Mutating an antibody Fv against a Lysobacter LprI-domain protein

The target is a lysozyme inhibitor LprI N-terminal domain-containing protein from an unclassified Lysobacter, possibly represented here by a single domain. Its binding site is mostly helical and mixes hydrophobic with charged side chains.

Target sequence: MLLPILLAAATCGLPPDSNLDSVIAFGNSTSYPLGMKTCKQLFPEHSDAYDAALKEWKAANVDKVKAGRGIIAEEGRRTGVDTIGMIRDNQIWLDERLRAAPKEQQTNSCNQLLKEIRGDGDGDPASGSNG

Starting Fv: VH: EVQLQQSGPELVKPGASVKMSCKASGYTNYPLIMHWVKQKPGQGLEWIGYIIIKYGSTKYNEKFKGKATLTSDKSSSTAYMELSSLTSEDSAVYYCARPQADNYWGQGTLVTVSA VL: DIVMTQSPATLSVTPGDRVSLSCRASQSVGYDLHWYRQKSHESPRLLIKYASTLQSGIPSRFSGSGSGSDFTLSINSVEPEDVGVYYCQNDYNNYLTFGSGTKLEIK

In silico complex, binder last:
Amino acid sequence: MLLPILLAAATCGLPPDSNLDSVIAFGNSTSYPLGMKTCKQLFPEHSDAYDAALKEWKAANVDKVKAGRGIIAEEGRRTGVDTIGMIRDNQIWLDERLRAAPKEQQTNSCNQLLKEIRGDGDGDPASGSNG
Amino acid sequence: EVQLQQSGPELVKPGASVKMSCKASGYTNYPLIMHWVKQKPGQGLEWIGYIIIKYGSTKYNEKFKGKATLTSDKSSSTAYMELSSLTSEDSAVYYCARPQADNYWGQGTLVTVSA
Amino acid sequence: DIVMTQSPATLSVTPGDRVSLSCRASQSVGYDLHWYRQKSHESPRLLIKYASTLQSGIPSRFSGSGSGSDFTLSINSVEPEDVGVYYCQNDYNNYLTFGSGTKLEIK
Repeated sequence: MLLPILLAAATCGLPPDSNLDSVIAFGNSTSYPLGMKTCKQLFPEHSDAYDAALKEWKAANVDKVKAGRGIIAEEGRRTGVDTIGMIRDNQIWLDERLRAAPKEQQTNSCNQLLKEIRGDGDGDPASGSNG
Repeated sequence: EVQLQQSGPELVKPGASVKMSCKASGYTNYPLIMHWVKQKPGQGLEWIGYIIIKYGSTKYNEKFKGKATLTSDKSSSTAYMELSSLTSEDSAVYYCARPQADNYWGQGTLVTVSA
Repeated sequence: DIVMTQSPATLSVTPGDRVSLSCRASQSVGYDLHWYRQKSHESPRLLIKYASTLQSGIPSRFSGSGSGSDFTLSINSVEPEDVGVYYCQNDYNNYLTFGSGTKLEIK
């Protein structure tokens, strides 16, 4: 269960290719902390891997997240829609589905989320723990 | 222990409004999605909508737009539902619930609309 | 909107019988189908989530199967405590939809 990237009306009308990576990074900045909090609660034995991945991602994406927030907020002002709130609420709903999911699905989702945050081909918490 | 405690029964007149509450306890630091469900006597369950208690944002079943208004108080983890322009069709038990994630349901609030 | 149709509407049985309750969705919901039992004067209680996952504290005589649009709740040996109304429910697209219910009675 992956958190959706916002492609809603809030991104409609943006200049072509202007900051899609930044908008995606903003979406991830709303979803990754909540998802990792849930995954730590579900799989506390992997907490160090989750915390390390999130810390590194945040540090690497500060500027993109800031720029993406600005783009989304500007679209909200232009349209009169609470675009920031819509993204946040969607991520909360996706997290509720993760908490409700069967254990195998929770394992797969948390592994996939870790893989996305790390930006590598392996979401296995154990593969990143040998320092 | 997680609990959902609802306000007591209401006897109200047609045309009036009623506001009921659902206090969530046993949750810490989590944006709670609280659902509301209607059940008329001897009938099935109808979803009314949800509120995210921390942020006050809502989603409604179209059938209940204009009838139900959901609000919240995040400091007390309490959700509220107000029903307006009451008719006999609004006589029901109303539940607050977190159906799948936690499987907790409030005890229900009975609303009786009677002249 | 998704419509959930349950059959039969009422099922009268003898203790020890094996029973099956049907739930059909008007469109595919994958495995996003959950089963509740509501005893008289009580709130609904979750029995099975995601078509087949039996919840903690629910007797093993209960089981669920199906996917897509056709789902079944089975009780392999009904006991008197099993009386109540059984509802299927899905939350596809963040909307909760409940089935019409099957009332289980003891003869």

The site comprises helical residues L34, K37, Q41, R88, D89, I92, W93, E96, R97, R99 and A100, with A101 and P102 in a loop. Antibody residues are marked HC (heavy chain) or LC (light chain), and unmarked residues belong to the target. Numbering runs sequentially along each chain and follows no antibody scheme. All structures and effects on binding are computed estimates, not measurements. Each mutant is compared with the reference, the best design so far.

1. HC Q100→L is predicted to be beneficial for binding. In CDR-H3, the glutamine only grazes target A100, whereas the leucine lies against W93. Elsewhere, HC P31 gains contact with L34, HC A101 with E96, and the HC T28 backbone with K37. A nonpolar side chain plausibly suits the nearby indole ring, though these other adjustments may contribute. This mutant becomes the reference.

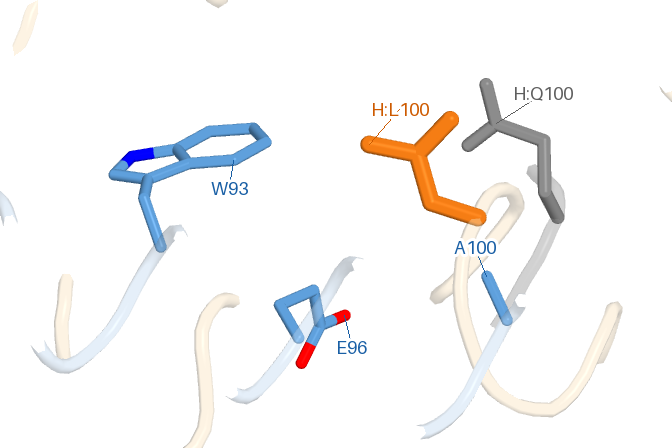
HC Q100→L near target W93, E96 and A100, with the old side chain gray, the new one orange and target residues blue. Throughout, dashed lines are the polar contacts of just the one model drawn; the discussion ignores those that don't recur across predictions.

2. With HC I52→S, predicted binding goes down sharply. The CDR-H2 isoleucine rests against target D89 and I92. The serine cannot be placed with confidence, so loss of nonpolar packing is only a tentative explanation. The isoleucine is kept.

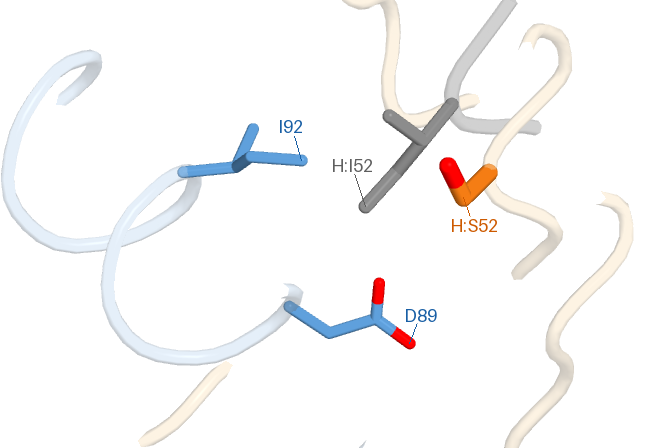
HC I52→S with target D89 and I92.

3. HC Y55→H gives essentially no change in predicted binding. The CDR-H2 tyrosine contacts target R88 and I92, while histidine keeps only R88, and the HC T28 hydrogen bond to K37 disappears. A smaller ring against the arginine apparently suffices. The reference stands.

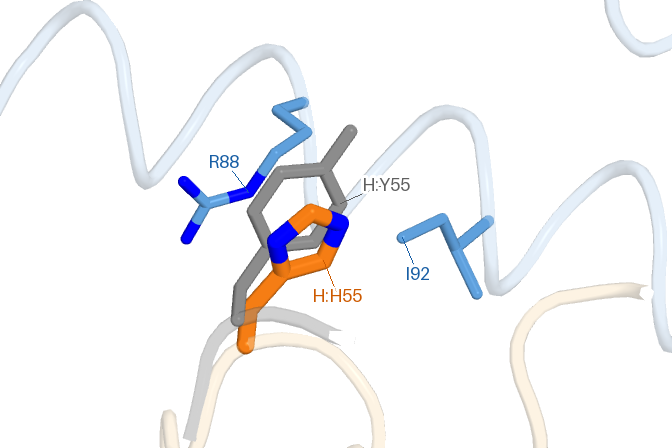
HC Y55→H beside target R88 and I92.

4. If HC N29→D is engineered into the reference, the target is expected to find it a tighter partner. This CDR-H1 position keeps its backbone hydrogen bond to target K37, and the new carboxylate adds a salt bridge to the same lysine. Charge pairing seems to outweigh the loss of the HC T28 hydrogen bond. The mutation joins HC Q100→L in the reference.

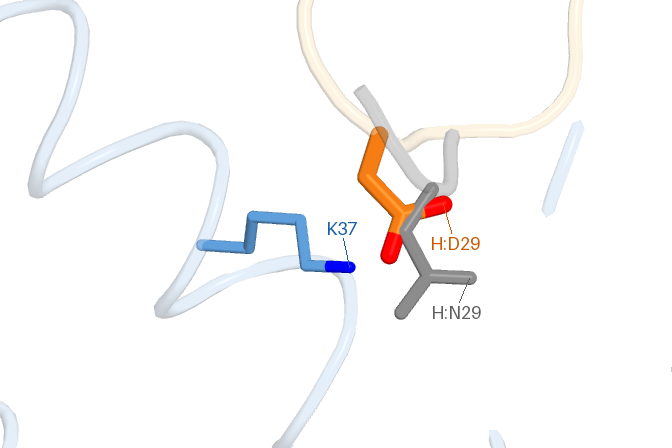
HC N29→D with target K37.

5. HC I33→R is a large predicted loss for binding. The CDR-H1 isoleucine fits against target I92, W93 and E96. Arginine forms a salt bridge with E96 and a hydrogen bond to the D89 backbone, but leaves I92 and W93. HC H35 and HC Y50 also lose hold of W93. The new contacts, here and elsewhere, apparently cannot repay the disrupted packing, and the mutant is set aside.

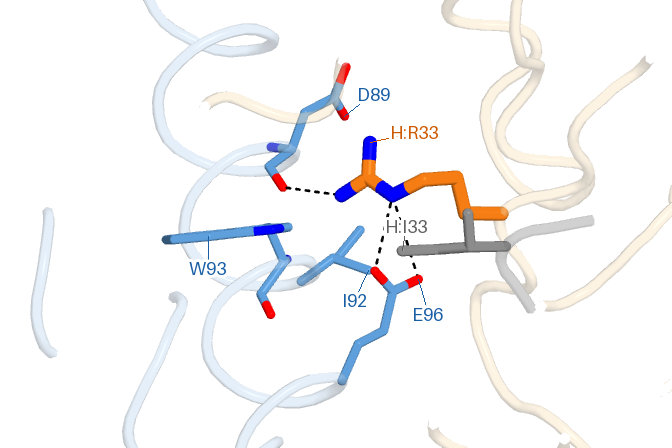
HC I33→R among target D89, I92, W93 and E96.

6. For binding to the target, LC N94→I is modelled as detrimental. The CDR-L3 asparagine touches target W93 and hydrogen-bonds to R97. Isoleucine retains the packing, but its side chain cannot make that bond, and HC H35 and HC Y50 again part from W93. Either loss may explain the result, despite gains at HC Y30 and LC D32. The asparagine stays.

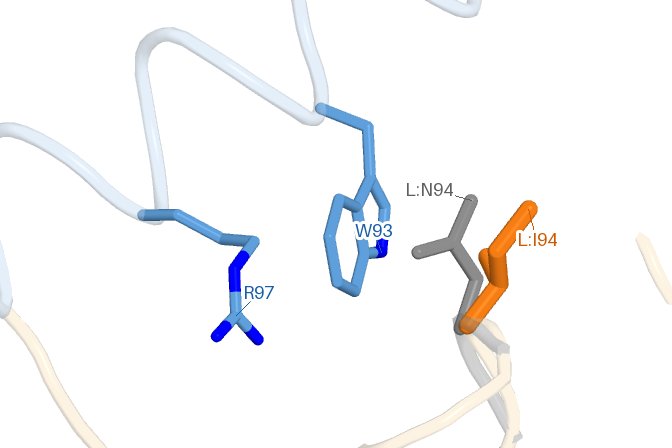
LC N94→I with target W93 and R97.

7. With HC P99→I, computed binding stays about where it was. Neither residue makes a lasting target contact from this CDR-H3 position. The adjacent HC L100 picks up contacts with E96, R97 and A100, but these bring no evident advantage. The reference is unchanged.

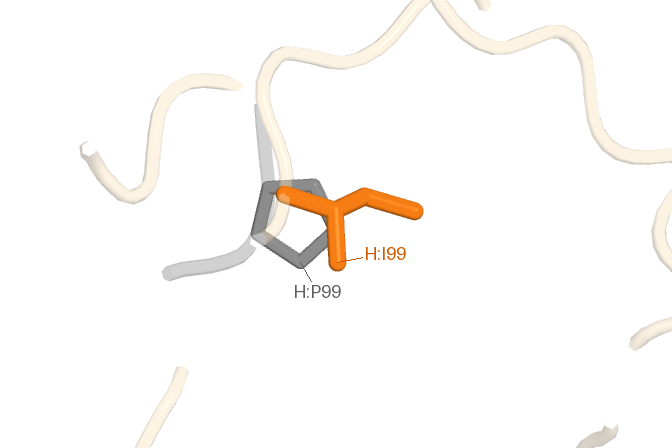
HC P99→I, with no target residue close enough to be drawn.

8. HC S57→G yields a much worse predicted binder. The CDR-H2 serine hydrogen-bonds to target D89, which glycine scarcely reaches. Removing the hydroxyl is the likely cause, and added backbone flexibility may compound it. The serine is retained.

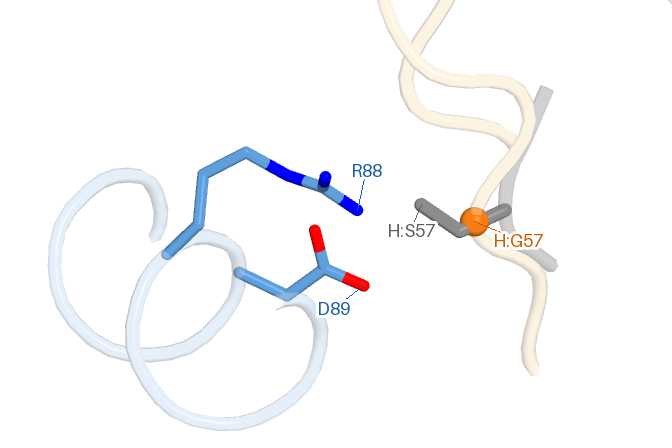
HC S57→G near target R88 and D89.

9. If LC Y50→I is introduced, the Fv is expected to hold the target about as tightly as before. Both side chains lean on target P102 from CDR-L2, which suggests that this contact does not require an aromatic ring. HC Y30 gains contacts with L34 and D95 without a net benefit. The mutation is not adopted.

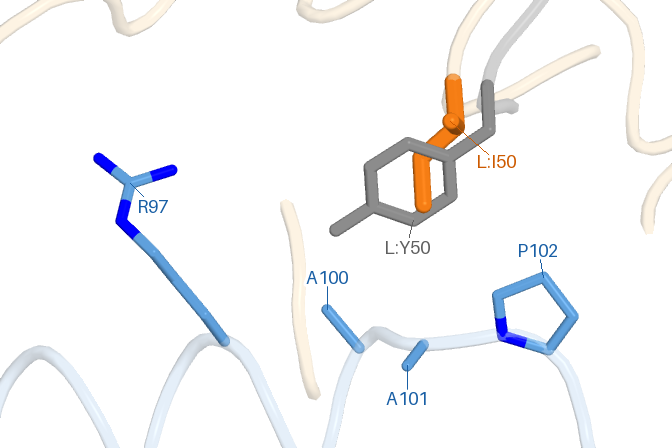
LC Y50→I with target R97, A100, A101 and P102.

10. HC Y30→G is a loss for modelled binding. The CDR-H1 tyrosine lies along target R99, whereas glycine has no persistent contact. The ring probably offers the long arginine side chain a useful packing surface. The reference keeps its tyrosine.

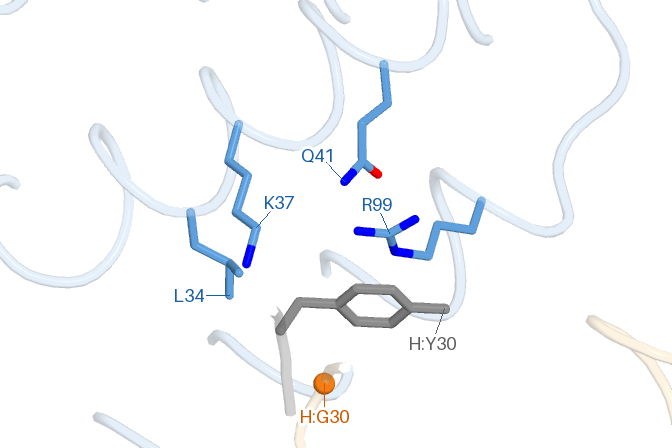
HC Y30→G near target L34, K37, Q41 and R99.

11. HC L100→F is predicted to be roughly neutral. In the current reference, this CDR-H3 leucine merely brushes target A100 and no longer shows its earlier W93 contact. Phenylalanine reaches both. Since the two perform alike and leucine outdoes glutamine, nonpolar character may matter more here than any particular contact. Leucine remains.

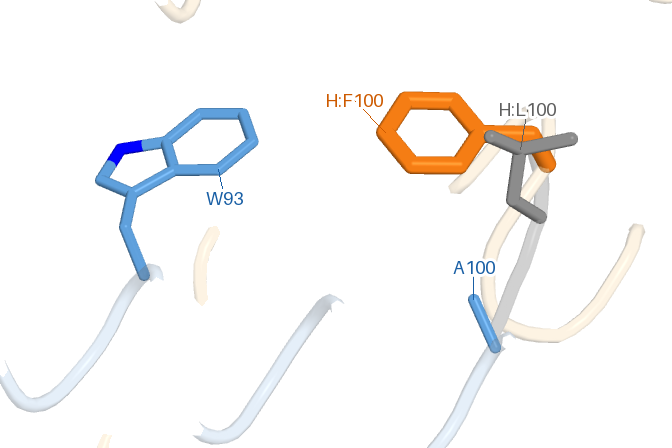
HC L100→F with target W93 and A100.

12. With HC I33→K, predicted binding falls steeply. Lysine trades this CDR-H1 position's packing against target I92, W93 and E96 for a salt bridge to E96. As with arginine, HC H35 and HC Y50 lose W93, and new contacts elsewhere fail to compensate. Both mutants suggest that a long, charged side chain fits this hydrophobic patch poorly, even with an opposite charge nearby. Isoleucine stays.

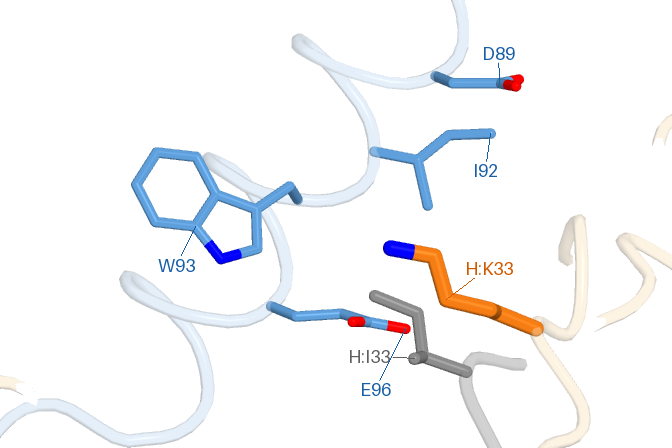
HC I33→K among target D89, I92, W93 and E96.

13. HC S57→H makes a far worse binder in the prediction. Histidine still touches target D89 from CDR-H2, but without the serine's hydrogen bond. LC Y50 also shifts from P102 to A100. A smaller and a larger residue both give up the bond to D89, pointing to a need for a short, well-placed donor. The reference stands.

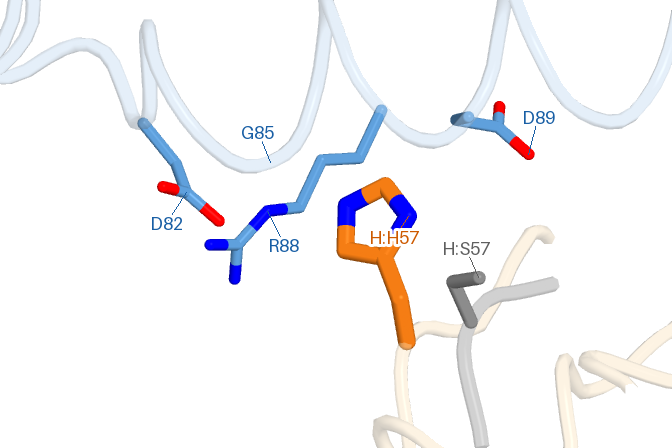
HC S57→H with target D82, G85, R88 and D89.

14. If HC D29→P is built in, the target is expected to find the Fv a looser partner. Proline preserves the CDR-H1 backbone hydrogen bond to target K37 but removes the salt bridge. Like the comparison with asparagine, this suggests that the negative charge supplies the advantage. Aspartate is kept.

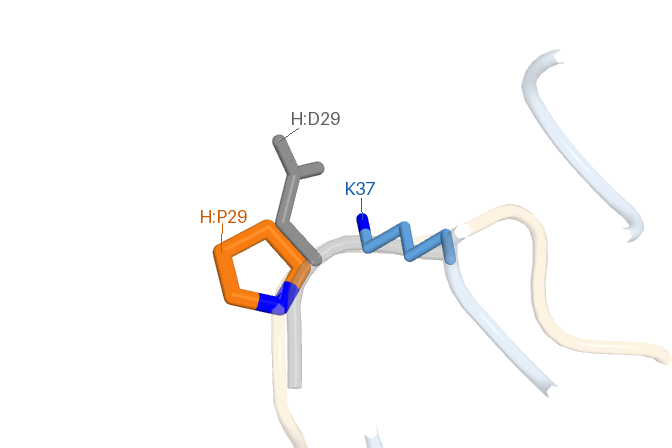
HC D29→P beside target K37.

15. HC Y55→S is a large loss for computed binding. Tyrosine's packing against target R88 and I92 gives way to glancing contact with R88 and D89. Because histidine is tolerated at this CDR-H2 position without reaching I92, the important feature is probably a ring against R88. The mutant is discarded.

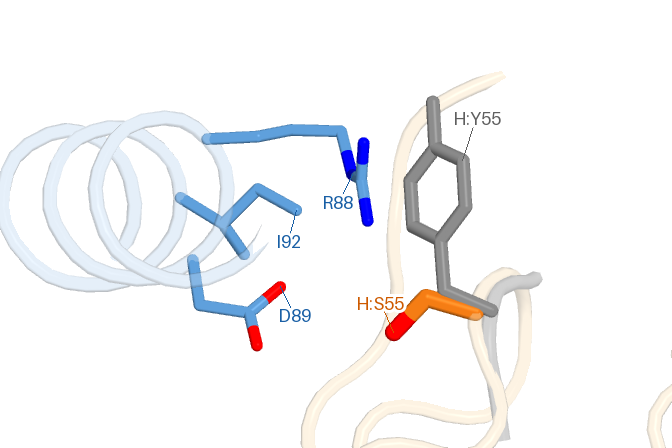
HC Y55→S near target R88, D89 and I92.

16. LC N94→G is predicted to be detrimental to binding. Glycine in CDR-L3 loses the hydrogen bond to target R97 and hardly meets W93. LC D32 gains a salt bridge to R97 and LC D91 a hydrogen bond to W93, but HC H35 and HC Y50 release W93. The isoleucine mutant shares that release, so asparagine may help organize both chains around the tryptophan. It is retained.

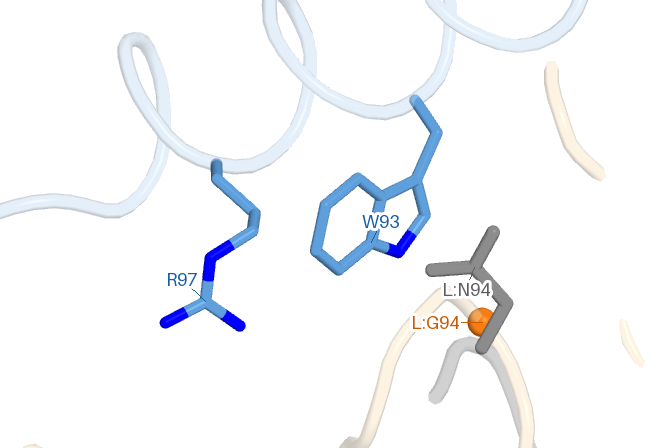
LC N94→G with target W93 and R97.

The best design overall is mutant 4, carrying HC N29→D/Q100→L. It is predicted to bind far better than the starting Fv, with moderate confidence in the modelled interface.

Final Fv: VH: EVQLQQSGPELVKPGASVKMSCKASGYTDYPLIMHWVKQKPGQGLEWIGYIIIKYGSTKYNEKFKGKATLTSDKSSSTAYMELSSLTSEDSAVYYCARPLADNYWGQGTLVTVSA VL: DIVMTQSPATLSVTPGDRVSLSCRASQSVGYDLHWYRQKSHESPRLLIKYASTLQSGIPSRFSGSGSGSDFTLSINSVEPEDVGVYYCQNDYNNYLTFGSGTKLEIK

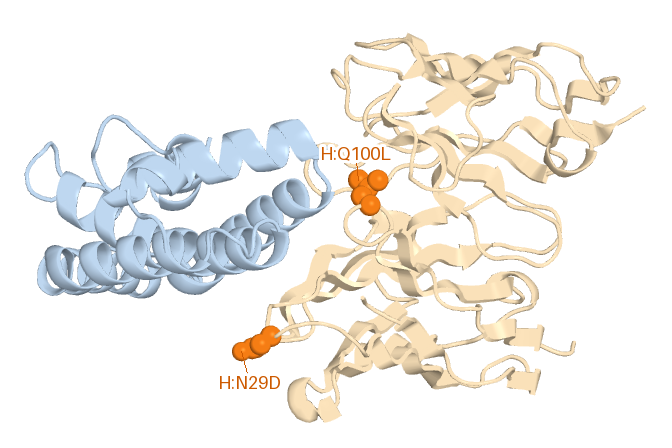
The whole final complex, with the target pale blue, the Fv pale orange and the side chains of HC N29→D/Q100→L as orange spheres.

The predictions favor a binder that covers target I92 and W93 and makes specific polar contacts around them. Nonpolar HC I33 and, less certainly, HC I52 supply the packing, while HC H35, HC Y50 and LC N94 surround the tryptophan. Around this core, the preferred side chains are an acid at HC 29 for K37, a small hydroxyl at HC 57 for D89, an amide at LC 94 for R97, and rings at HC 55 and HC 30 for R88 and R99, respectively. HC 100 does well with either leucine or phenylalanine, and HC 99 and LC 50 tolerate isoleucine.

The changes to avoid are a long positive side chain at HC 33, the shrinking of HC 30, HC 52 or HC 55 to a very small residue, and removal of the polar partners of K37, D89 and R97. A new salt bridge appears to help when it adds to the existing interface, but not when it displaces the packing around W93.